Q: The target is a UVR domain-containing protein from the Microgenomates group, possibly just one domain of it.

Its sequence is: MLTNQTREGIRRMGVIISGPKDKQEYYKAEAEKLRRQADEVEKIENYPEAKRLRALASQLDTKAEIIEDQLKSI

The starting design, an 84-residue minibinder, is: SHPLVRRARRDVKTVIADGDKVAKKAKSPDDFERIVTNAGAILAGRIATLMNKARAAGNEAVWTQLNNTLFDGLERIIDFFDAQ

Computed backbone of the complex, before any changes:
Amino acid sequence: MLTNQTREGIRRMGVIISGPKDKQEYYKAEAEKLRRQADEVEKIENYPEAKRLRALASQLDTKAEIIEDQLKSI
Amino acid sequence: SHPLVRRARRDVKTVIADGDKVAKKAKSPDDFERIVTNAGAILAGRIATLMNKARAAGNEAVWTQLNNTLFDGLERIIDFFDAQ
């Protein structure tokens, strides 16, 4: 079992190499994945879980929008 | 698939296999964490080299595919060693 510090350290390596544009794309891709998972649990009528997953996806979209706005100001 | 992307995918598999061999000899939980961190760094370095080649050739589509392979590969390292 890895510590959270190690998991985040490994993920940061990708961000450092990719830069902010690719972090934006990463957040968008993760949000889309969560929405697909929400669609799947909704099919079995687990509406509380679908709502939770969509809320998480919206948080990631917000992070991506912040980066997008920063890139537009250049 | 582009040769650089095939190489990056092979590098993910190779880095995990090599890291697993070293991790099986880990002397402590801290040693295990260091070994896994090093595997991440090795992969990041190898894929960064491939990304630099794609960008130098003006191939942004391949650069993007390599970037996706990087993030997916780092998550595969995490998932593999979390299961140990």

Where does the binder sit?

A: Its second and third helices lie against the target's N-terminal loop, around Leu2, and the following helix, where greasy Ile10, Met13 and Ile17 sit beside charged Arg7 and Arg11. All structures and binding verdicts here come from computation, not from experiment.

Q: Each round mutates the working design, the best binder so far. What comes of alanine 41 to phenylalanine with aspartate 82 to glutamine?

A: The modelled interface deteriorates. Phe41 rests on target Met13, as alanine does. Gln82 keeps the hydrogen bond to the target's Leu2 backbone, but shifts its packing to Met1 and loses the salt bridge to Arg7. The missing charge is a plausible cost, though neither mutation is isolated.

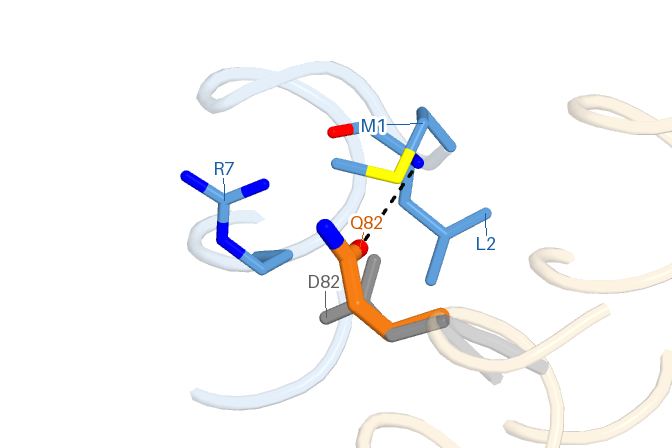
Aspartate 82 to glutamine, with the old binder overlaid on the new pose, the old side chain gray, the new orange, and target Met1, Leu2 and Arg7 blue. Here and below, any dashes link polar atoms that lie close in one sampled model; some don't hold up in repeat predictions, and the text doesn't count them.

Q: What about glutamate 33 to threonine, threonine 64 to isoleucine and phenylalanine 71 to glutamine?

A: This variant is predicted to bind more weakly. Thr33 touches target Thr6 without glutamate's hydrogen bonds to Thr3 and Thr6. Gln71 hydrogen-bonds to the target's Gly14 backbone but gives up the ring's contact with Val15 and Ser18. Position 64 makes no lasting contact either way, and the blame cannot be apportioned.

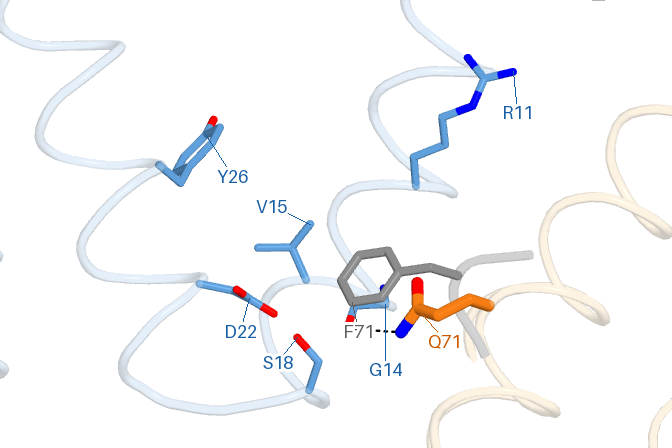
Phenylalanine 71 to glutamine, near target Gly14, Val15 and Ser18.

Q: And glutamate 33 to aspartate with aspartate 82 to histidine?

A: A predicted loss, with no reliable placement of the binder. Both original acids hydrogen-bond to the target's N-terminal backbone, so shortening one while replacing the other may loosen that end.

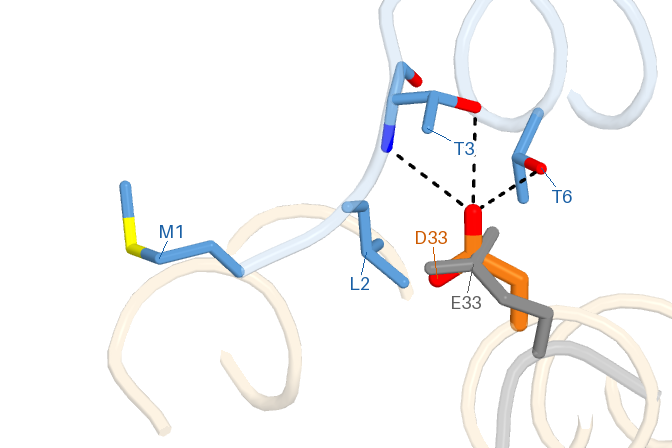
Glutamate 33 to aspartate, beside target Leu2, Thr3 and Thr6.

Q: How do glycine 40 to alanine and phenylalanine 81 to leucine fare?

A: They are expected to reduce affinity. Gly40 only grazes target Met13, and Phe81 target Met1 and Leu2. The variant's pose is uncertain, and such light contacts do not explain the result.

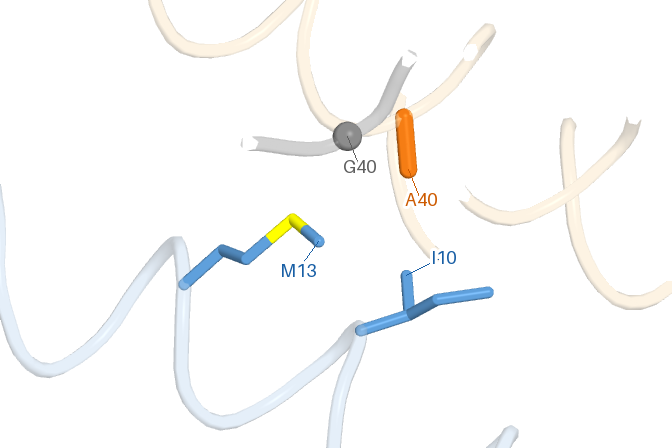
Glycine 40 to alanine, with target Ile10 and Met13.

Q: Suppose a round combines glutamate 33 to aspartate, isoleucine 78 to leucine and aspartate 82 to serine?

A: It is inferior by the score. Asp33 keeps the hydrogen bonds, and Leu78 meets the same target residues as isoleucine. Ser82, however, leaves target Leu2 and offers Arg7 a hydrogen bond in place of a salt bridge. Suspicion again falls on position 82, without proof.

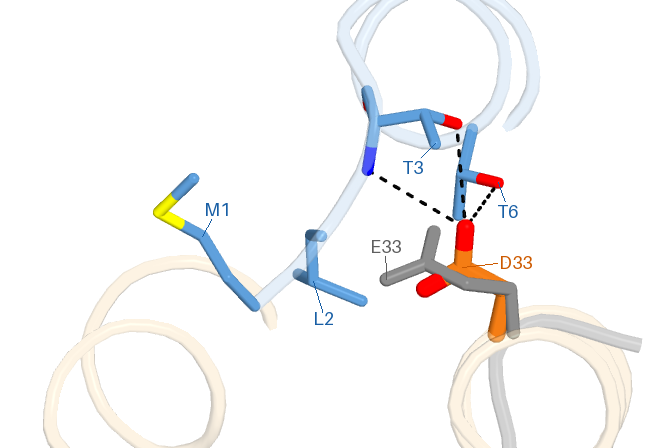
Glutamate 33 to aspartate, facing target Leu2, Thr3 and Thr6.

Q: What does phenylalanine 71 to leucine do alone?

A: The modelled interface is about as good as before, so the working design stays. Leucine keeps target Gly14 and trades Val15 and Ser18 for Lys23, while binder Leu70 slips off Gly14. The aromatic ring appears dispensable.

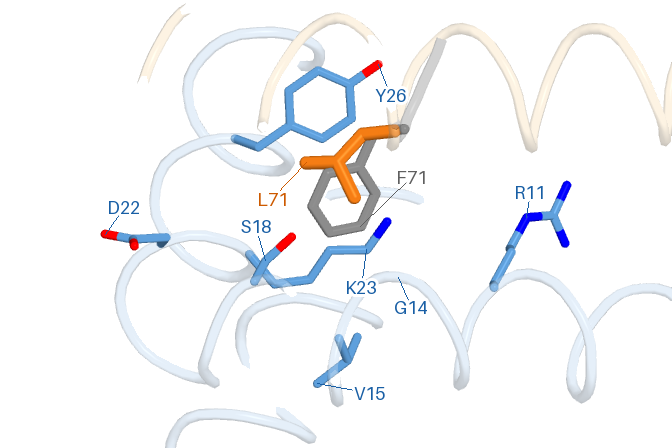
Phenylalanine 71 to leucine, among target Gly14, Val15, Ser18 and Lys23.

Q: And tryptophan 63 to serine with phenylalanine 81 to valine?

A: Weaker binding is predicted, and no dependable pose emerges. Trp63 merely brushes target Ser18, and Phe81 the target's N-terminus. These large rings might support the binder's own fold, but the contacts cannot settle that.

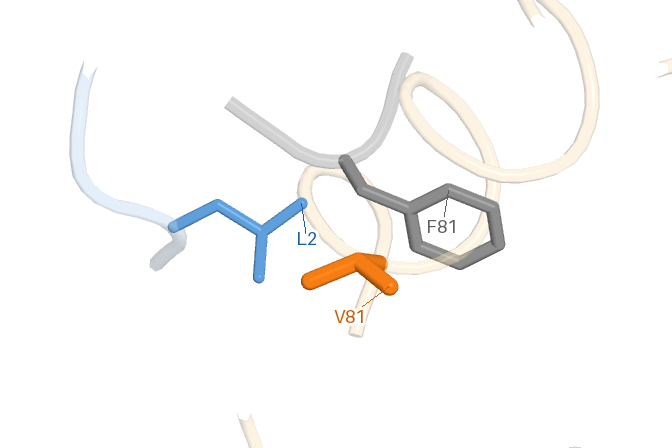
Phenylalanine 81 to valine, next to target Leu2.

Q: What follows from leucine 70 to alanine and glutamate 75 to leucine?

A: The modelled interface deteriorates, leaving the binder's position unclear. Leu70 lies against target Gly14 and Ile17, and Glu75 pairs with target Arg11. Alanine has less reach and leucine has no charge, so either mutation could contribute.

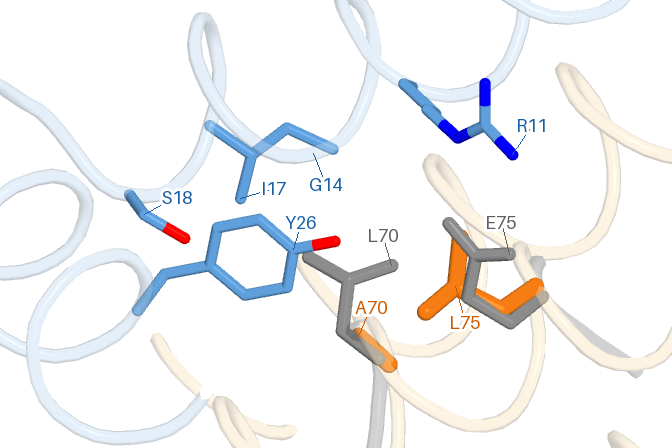
Leucine 70 to alanine and glutamate 75 to leucine, overlaid on the earlier pose with target Arg11, Gly14 and Ile17.

Q: How about phenylalanine 32 to leucine, alanine 41 to serine and alanine 48 to serine?

A: Together they bring a predicted loss, without a trustworthy pose. The original residues touch target Leu2, Met13 and Ile17, respectively. Hydroxyl groups may be poorly suited to those greasy surfaces, since burying them costs their hydrogen bonds to water.

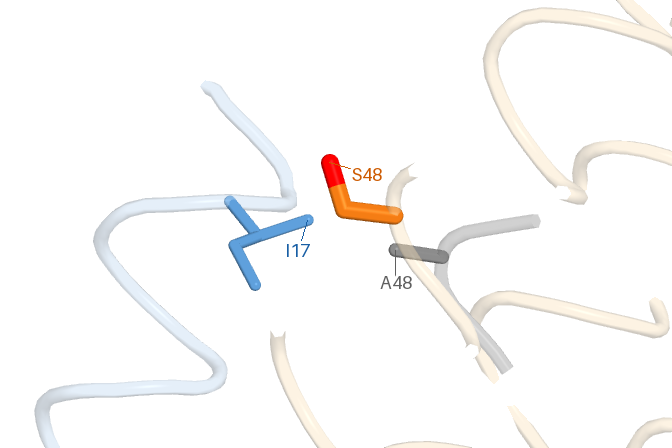
Alanine 48 to serine, opposite target Ile17.

Q: And glutamate 33 to aspartate with threonine 37 to lysine?

A: The pair is expected to reduce affinity. Asp33 retains the hydrogen bonds, and Lys37 leans on target Thr6, where threonine skims Thr6, Ile10 and Met13. Binder Phe71 and Asp72 even gain contacts with target Lys23 and Tyr26, so the contacts offer no clear reason.

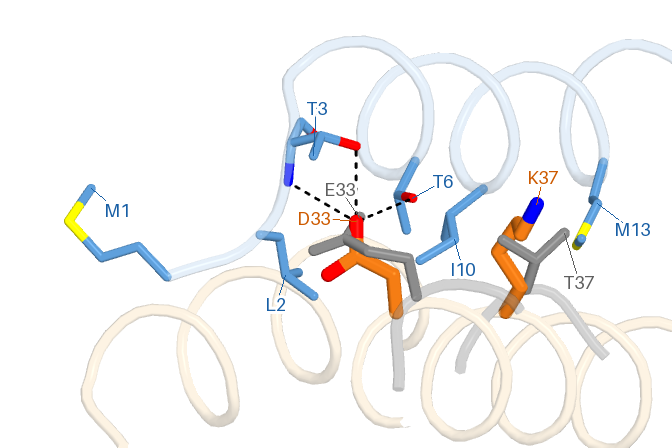
Glutamate 33 to aspartate and threonine 37 to lysine, around target Thr3, Thr6, Ile10 and Met13.

Q: What happens with just isoleucine 78 to threonine?

A: The design is predicted to bind more weakly and cannot be placed with confidence. Ile78 nestles against target Ile10, Arg7 and Arg11. Arginine has a greasy stem beneath its charge, and smaller, polar threonine probably covers this patch poorly.

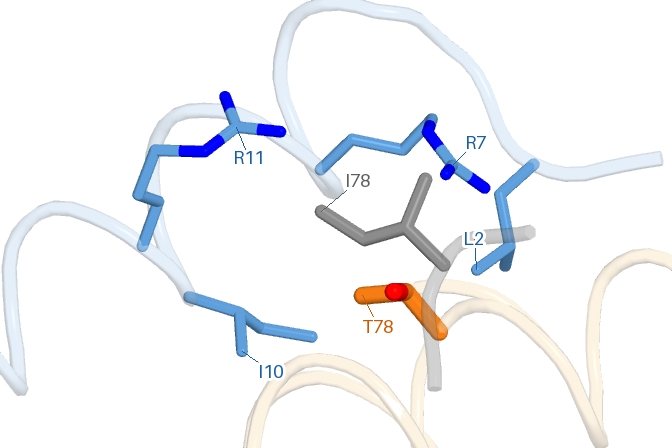
Isoleucine 78 to threonine, amid target Arg7, Ile10 and Arg11.

Q: What of valine 36 to phenylalanine, asparagine 67 to lysine and glutamate 75 to aspartate?

A: A large predicted loss, with the pose unresolved. Val36 sits against target Leu2, where a ring may crowd, and a shorter acid at 75 may struggle to reach target Arg11. Asn67 only brushes target Ser18. No mutation can be singled out.

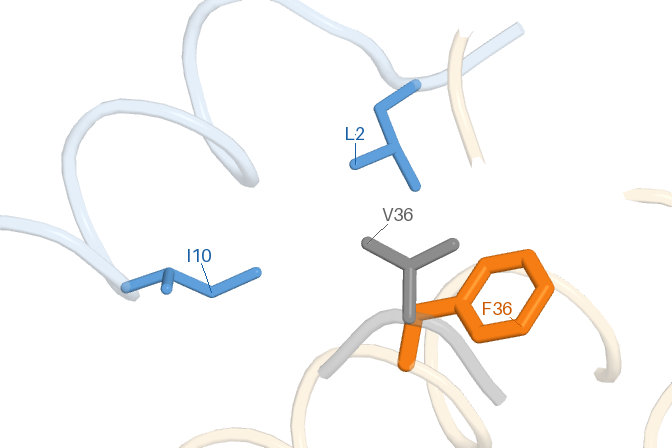
Valine 36 to phenylalanine, by target Leu2 and Ile10.

Q: And glutamate 33 to leucine with phenylalanine 71 to aspartate?

A: The modelled interface improves, and both mutations enter the working design. Leu33 gives up glutamate's hydrogen bonds but lies against target Leu2 and Thr6. Asp71 exchanges the ring's packing for a salt bridge to target Lys23 and a hydrogen bond to Tyr27.

The binder also shifts. Its Arg55 pairs with target Asp22, and its Ala44 and Ala48 meet target Ile17 and Ser18, while its Met51 and Leu70 leave Ile17. Better charge matching may favor this pose, but the credit belongs to the pair.

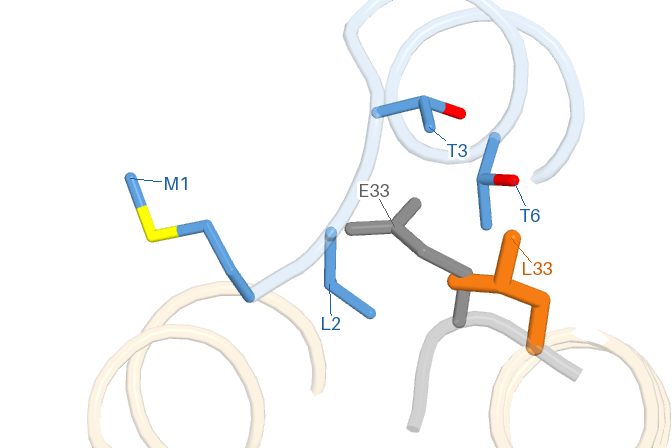
Glutamate 33 to leucine, alongside target Leu2, Thr3 and Thr6.

Q: From there, what do arginine 55 to tyrosine and leucine 70 to arginine do?

A: They are expected to reduce affinity sharply, and the pose becomes unreliable. Tyrosine cannot reproduce the salt bridge to target Asp22. Leu70 lightly touches target Gly14, Ser18 and Lys23, so arginine there may add crowding and repel that lysine.

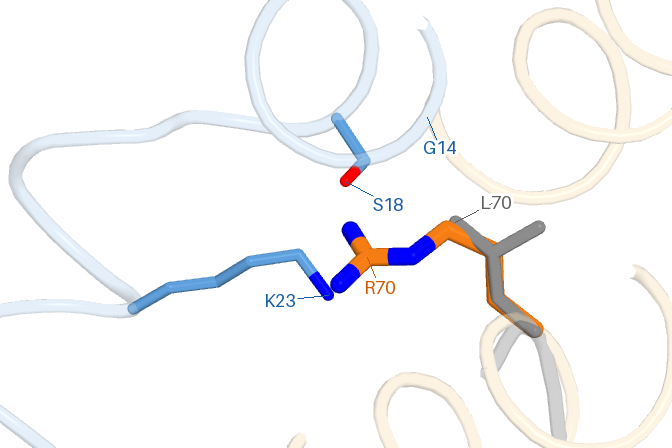
Leucine 70 to arginine, superposed on the earlier pose with target Gly14, Ser18 and Lys23.

Q: How about threonine 37 to serine with arginine 55 to glutamate?

A: That round is far inferior by the score. Ser37 loosens from target Met13, and Glu55 touches target Pro20 instead of pairing with Asp22. The pose moves, taking binder Ala44, Ala48 and Trp63 off target Ile17, Ser18 and Asp22. Both rounds replacing Arg55 fare badly, suggesting its charge matters, though each carries another mutation.

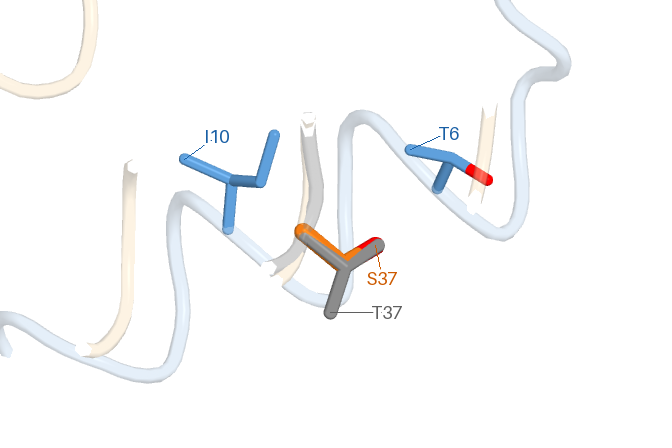
Threonine 37 to serine near target Thr6 and Ile10, with the old binder overlaid on the new pose.

Q: What about phenylalanine 32 to leucine, alanine 61 to arginine and asparagine 68 to lysine?

A: This variant is predicted to bind more tightly, and all three are carried forward. Their direct contacts explain little: Leu32 loses target Leu2, Arg61 has no steady partner, and Lys68 just grazes target Tyr26. Elsewhere, target Glu25 gains a salt bridge with binder Arg55 and packing from Trp63, though the binder's like-charged Glu60 also comes close. Some packing on target Leu2 and Lys23 disappears. The benefit may be indirect.

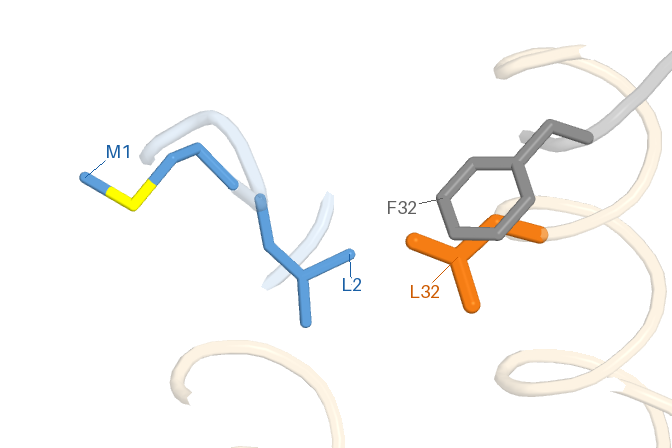
Phenylalanine 32 to leucine, with target Met1 and Leu2.

Q: And glutamate 75 to tyrosine by itself?

A: The modelled interface deteriorates greatly. Tyrosine touches and hydrogen-bonds to target Arg11, but the salt bridge is gone. Other contacts rearrange, with binder Asp79 pairing with target Arg7 and binder Arg55 leaving target Glu25. A neutral hydrogen bond seems a poor substitute for negative charge here.

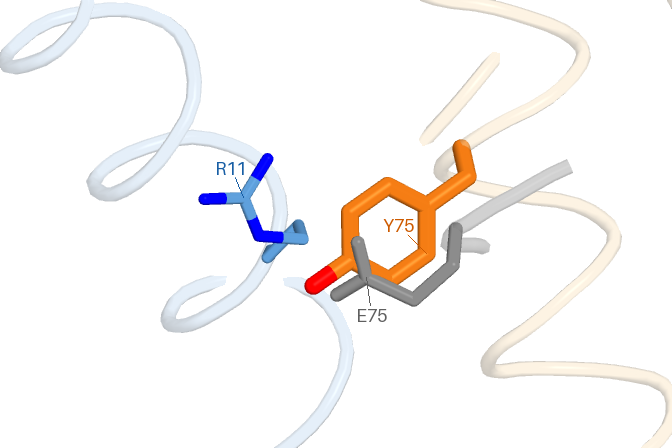
Glutamate 75 to tyrosine, facing target Arg11.

Q: What does threonine 37 to leucine change?

A: Predicted binding is essentially level, and threonine stays. Thr37 rests on target Met13, whereas leucine only skims Met13 and Ile10; binder Leu74 gains contact with Ile10. The extra greasy bulk appears to add little.

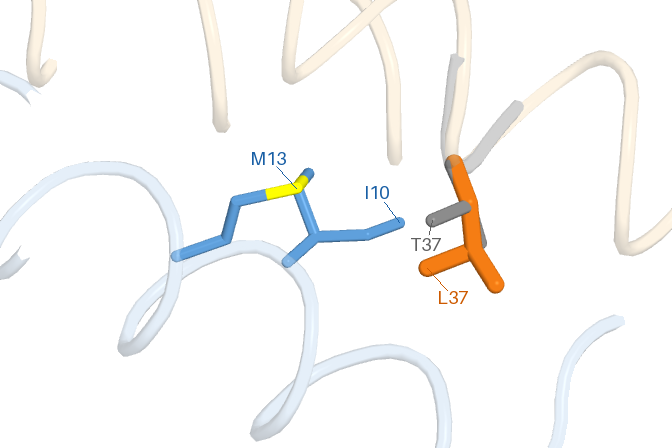
Threonine 37 to leucine, near target Ile10 and Met13.

Q: And leucine 70 to isoleucine?

A: A predicted gain, which joins the working design. Where leucine makes only glancing contacts, isoleucine settles against target Ile17. Binder Ile47 and Ala48 also close on Ile17, and binder Leu33 regains target Leu2. Binder Thr37 leaves target Met13, and target Glu25 loses both its bridge to Arg55 and its unfavorable neighbor Glu60. Branching nearer the backbone probably fits this hydrophobic cluster better.

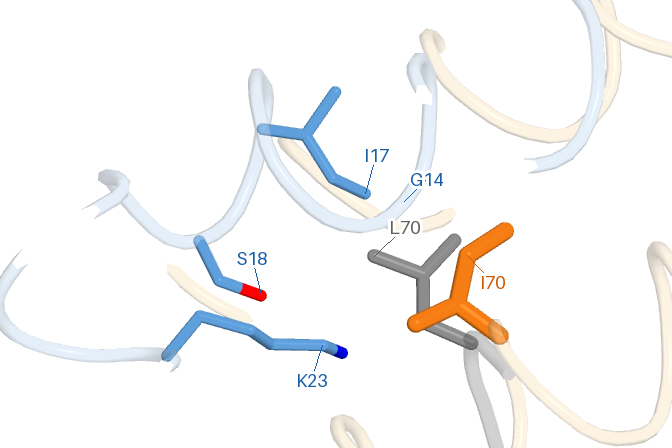
Leucine 70 to isoleucine, among target Gly14, Ile17, Ser18 and Lys23.

Q: Which design comes out best overall?

A: That working design, which is far superior to the start by the score and has a confidently predicted interface. It carries phenylalanine 32 to leucine, glutamate 33 to leucine, alanine 61 to arginine, asparagine 68 to lysine, leucine 70 to isoleucine and phenylalanine 71 to aspartate.

Its sequence is: SHPLVRRARRDVKTVIADGDKVAKKAKSPDDLLRIVTNAGAILAGRIATLMNKARAAGNERVWTQLNKTIDDGLERIIDFFDAQ

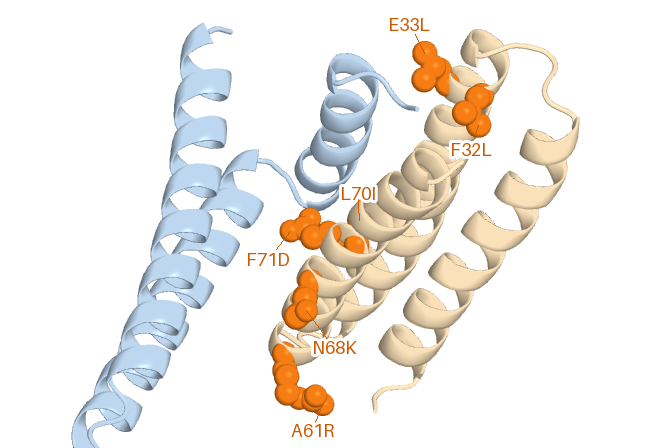
The whole final complex, with the target pale blue, the binder pale orange and side chains differing from the start as orange spheres.

Q: So what does this target want from a binder?

A: The predictions favor a hydrophobic strip bordered by matched charges. Along the strip, binder Leu33 and Val36 cover target Leu2, and binder Ala41, Leu74 and Ile78 cover target Ile10 and Met13. Target Ile17 is enclosed by the binder's small Ala44 and Ala48 and branched Ile47 and Ile70.

Around it, they favor binder acids at 82, 75 and 71, facing target Arg7, Arg11 and Lys23, and arginine at 55, facing target Asp22. Binder Asn67 adds hydrogen bonds to target Ser18 and Lys23.

Single mutations give the clearest guidance: isoleucine over leucine at 70, no threonine in place of Ile78, and no tyrosine in place of Glu75. Combined mutations argue more tentatively against removing the charges at 55 and 82, putting polar groups at 41 and 48, or placing a ring at 36 or arginine at 70.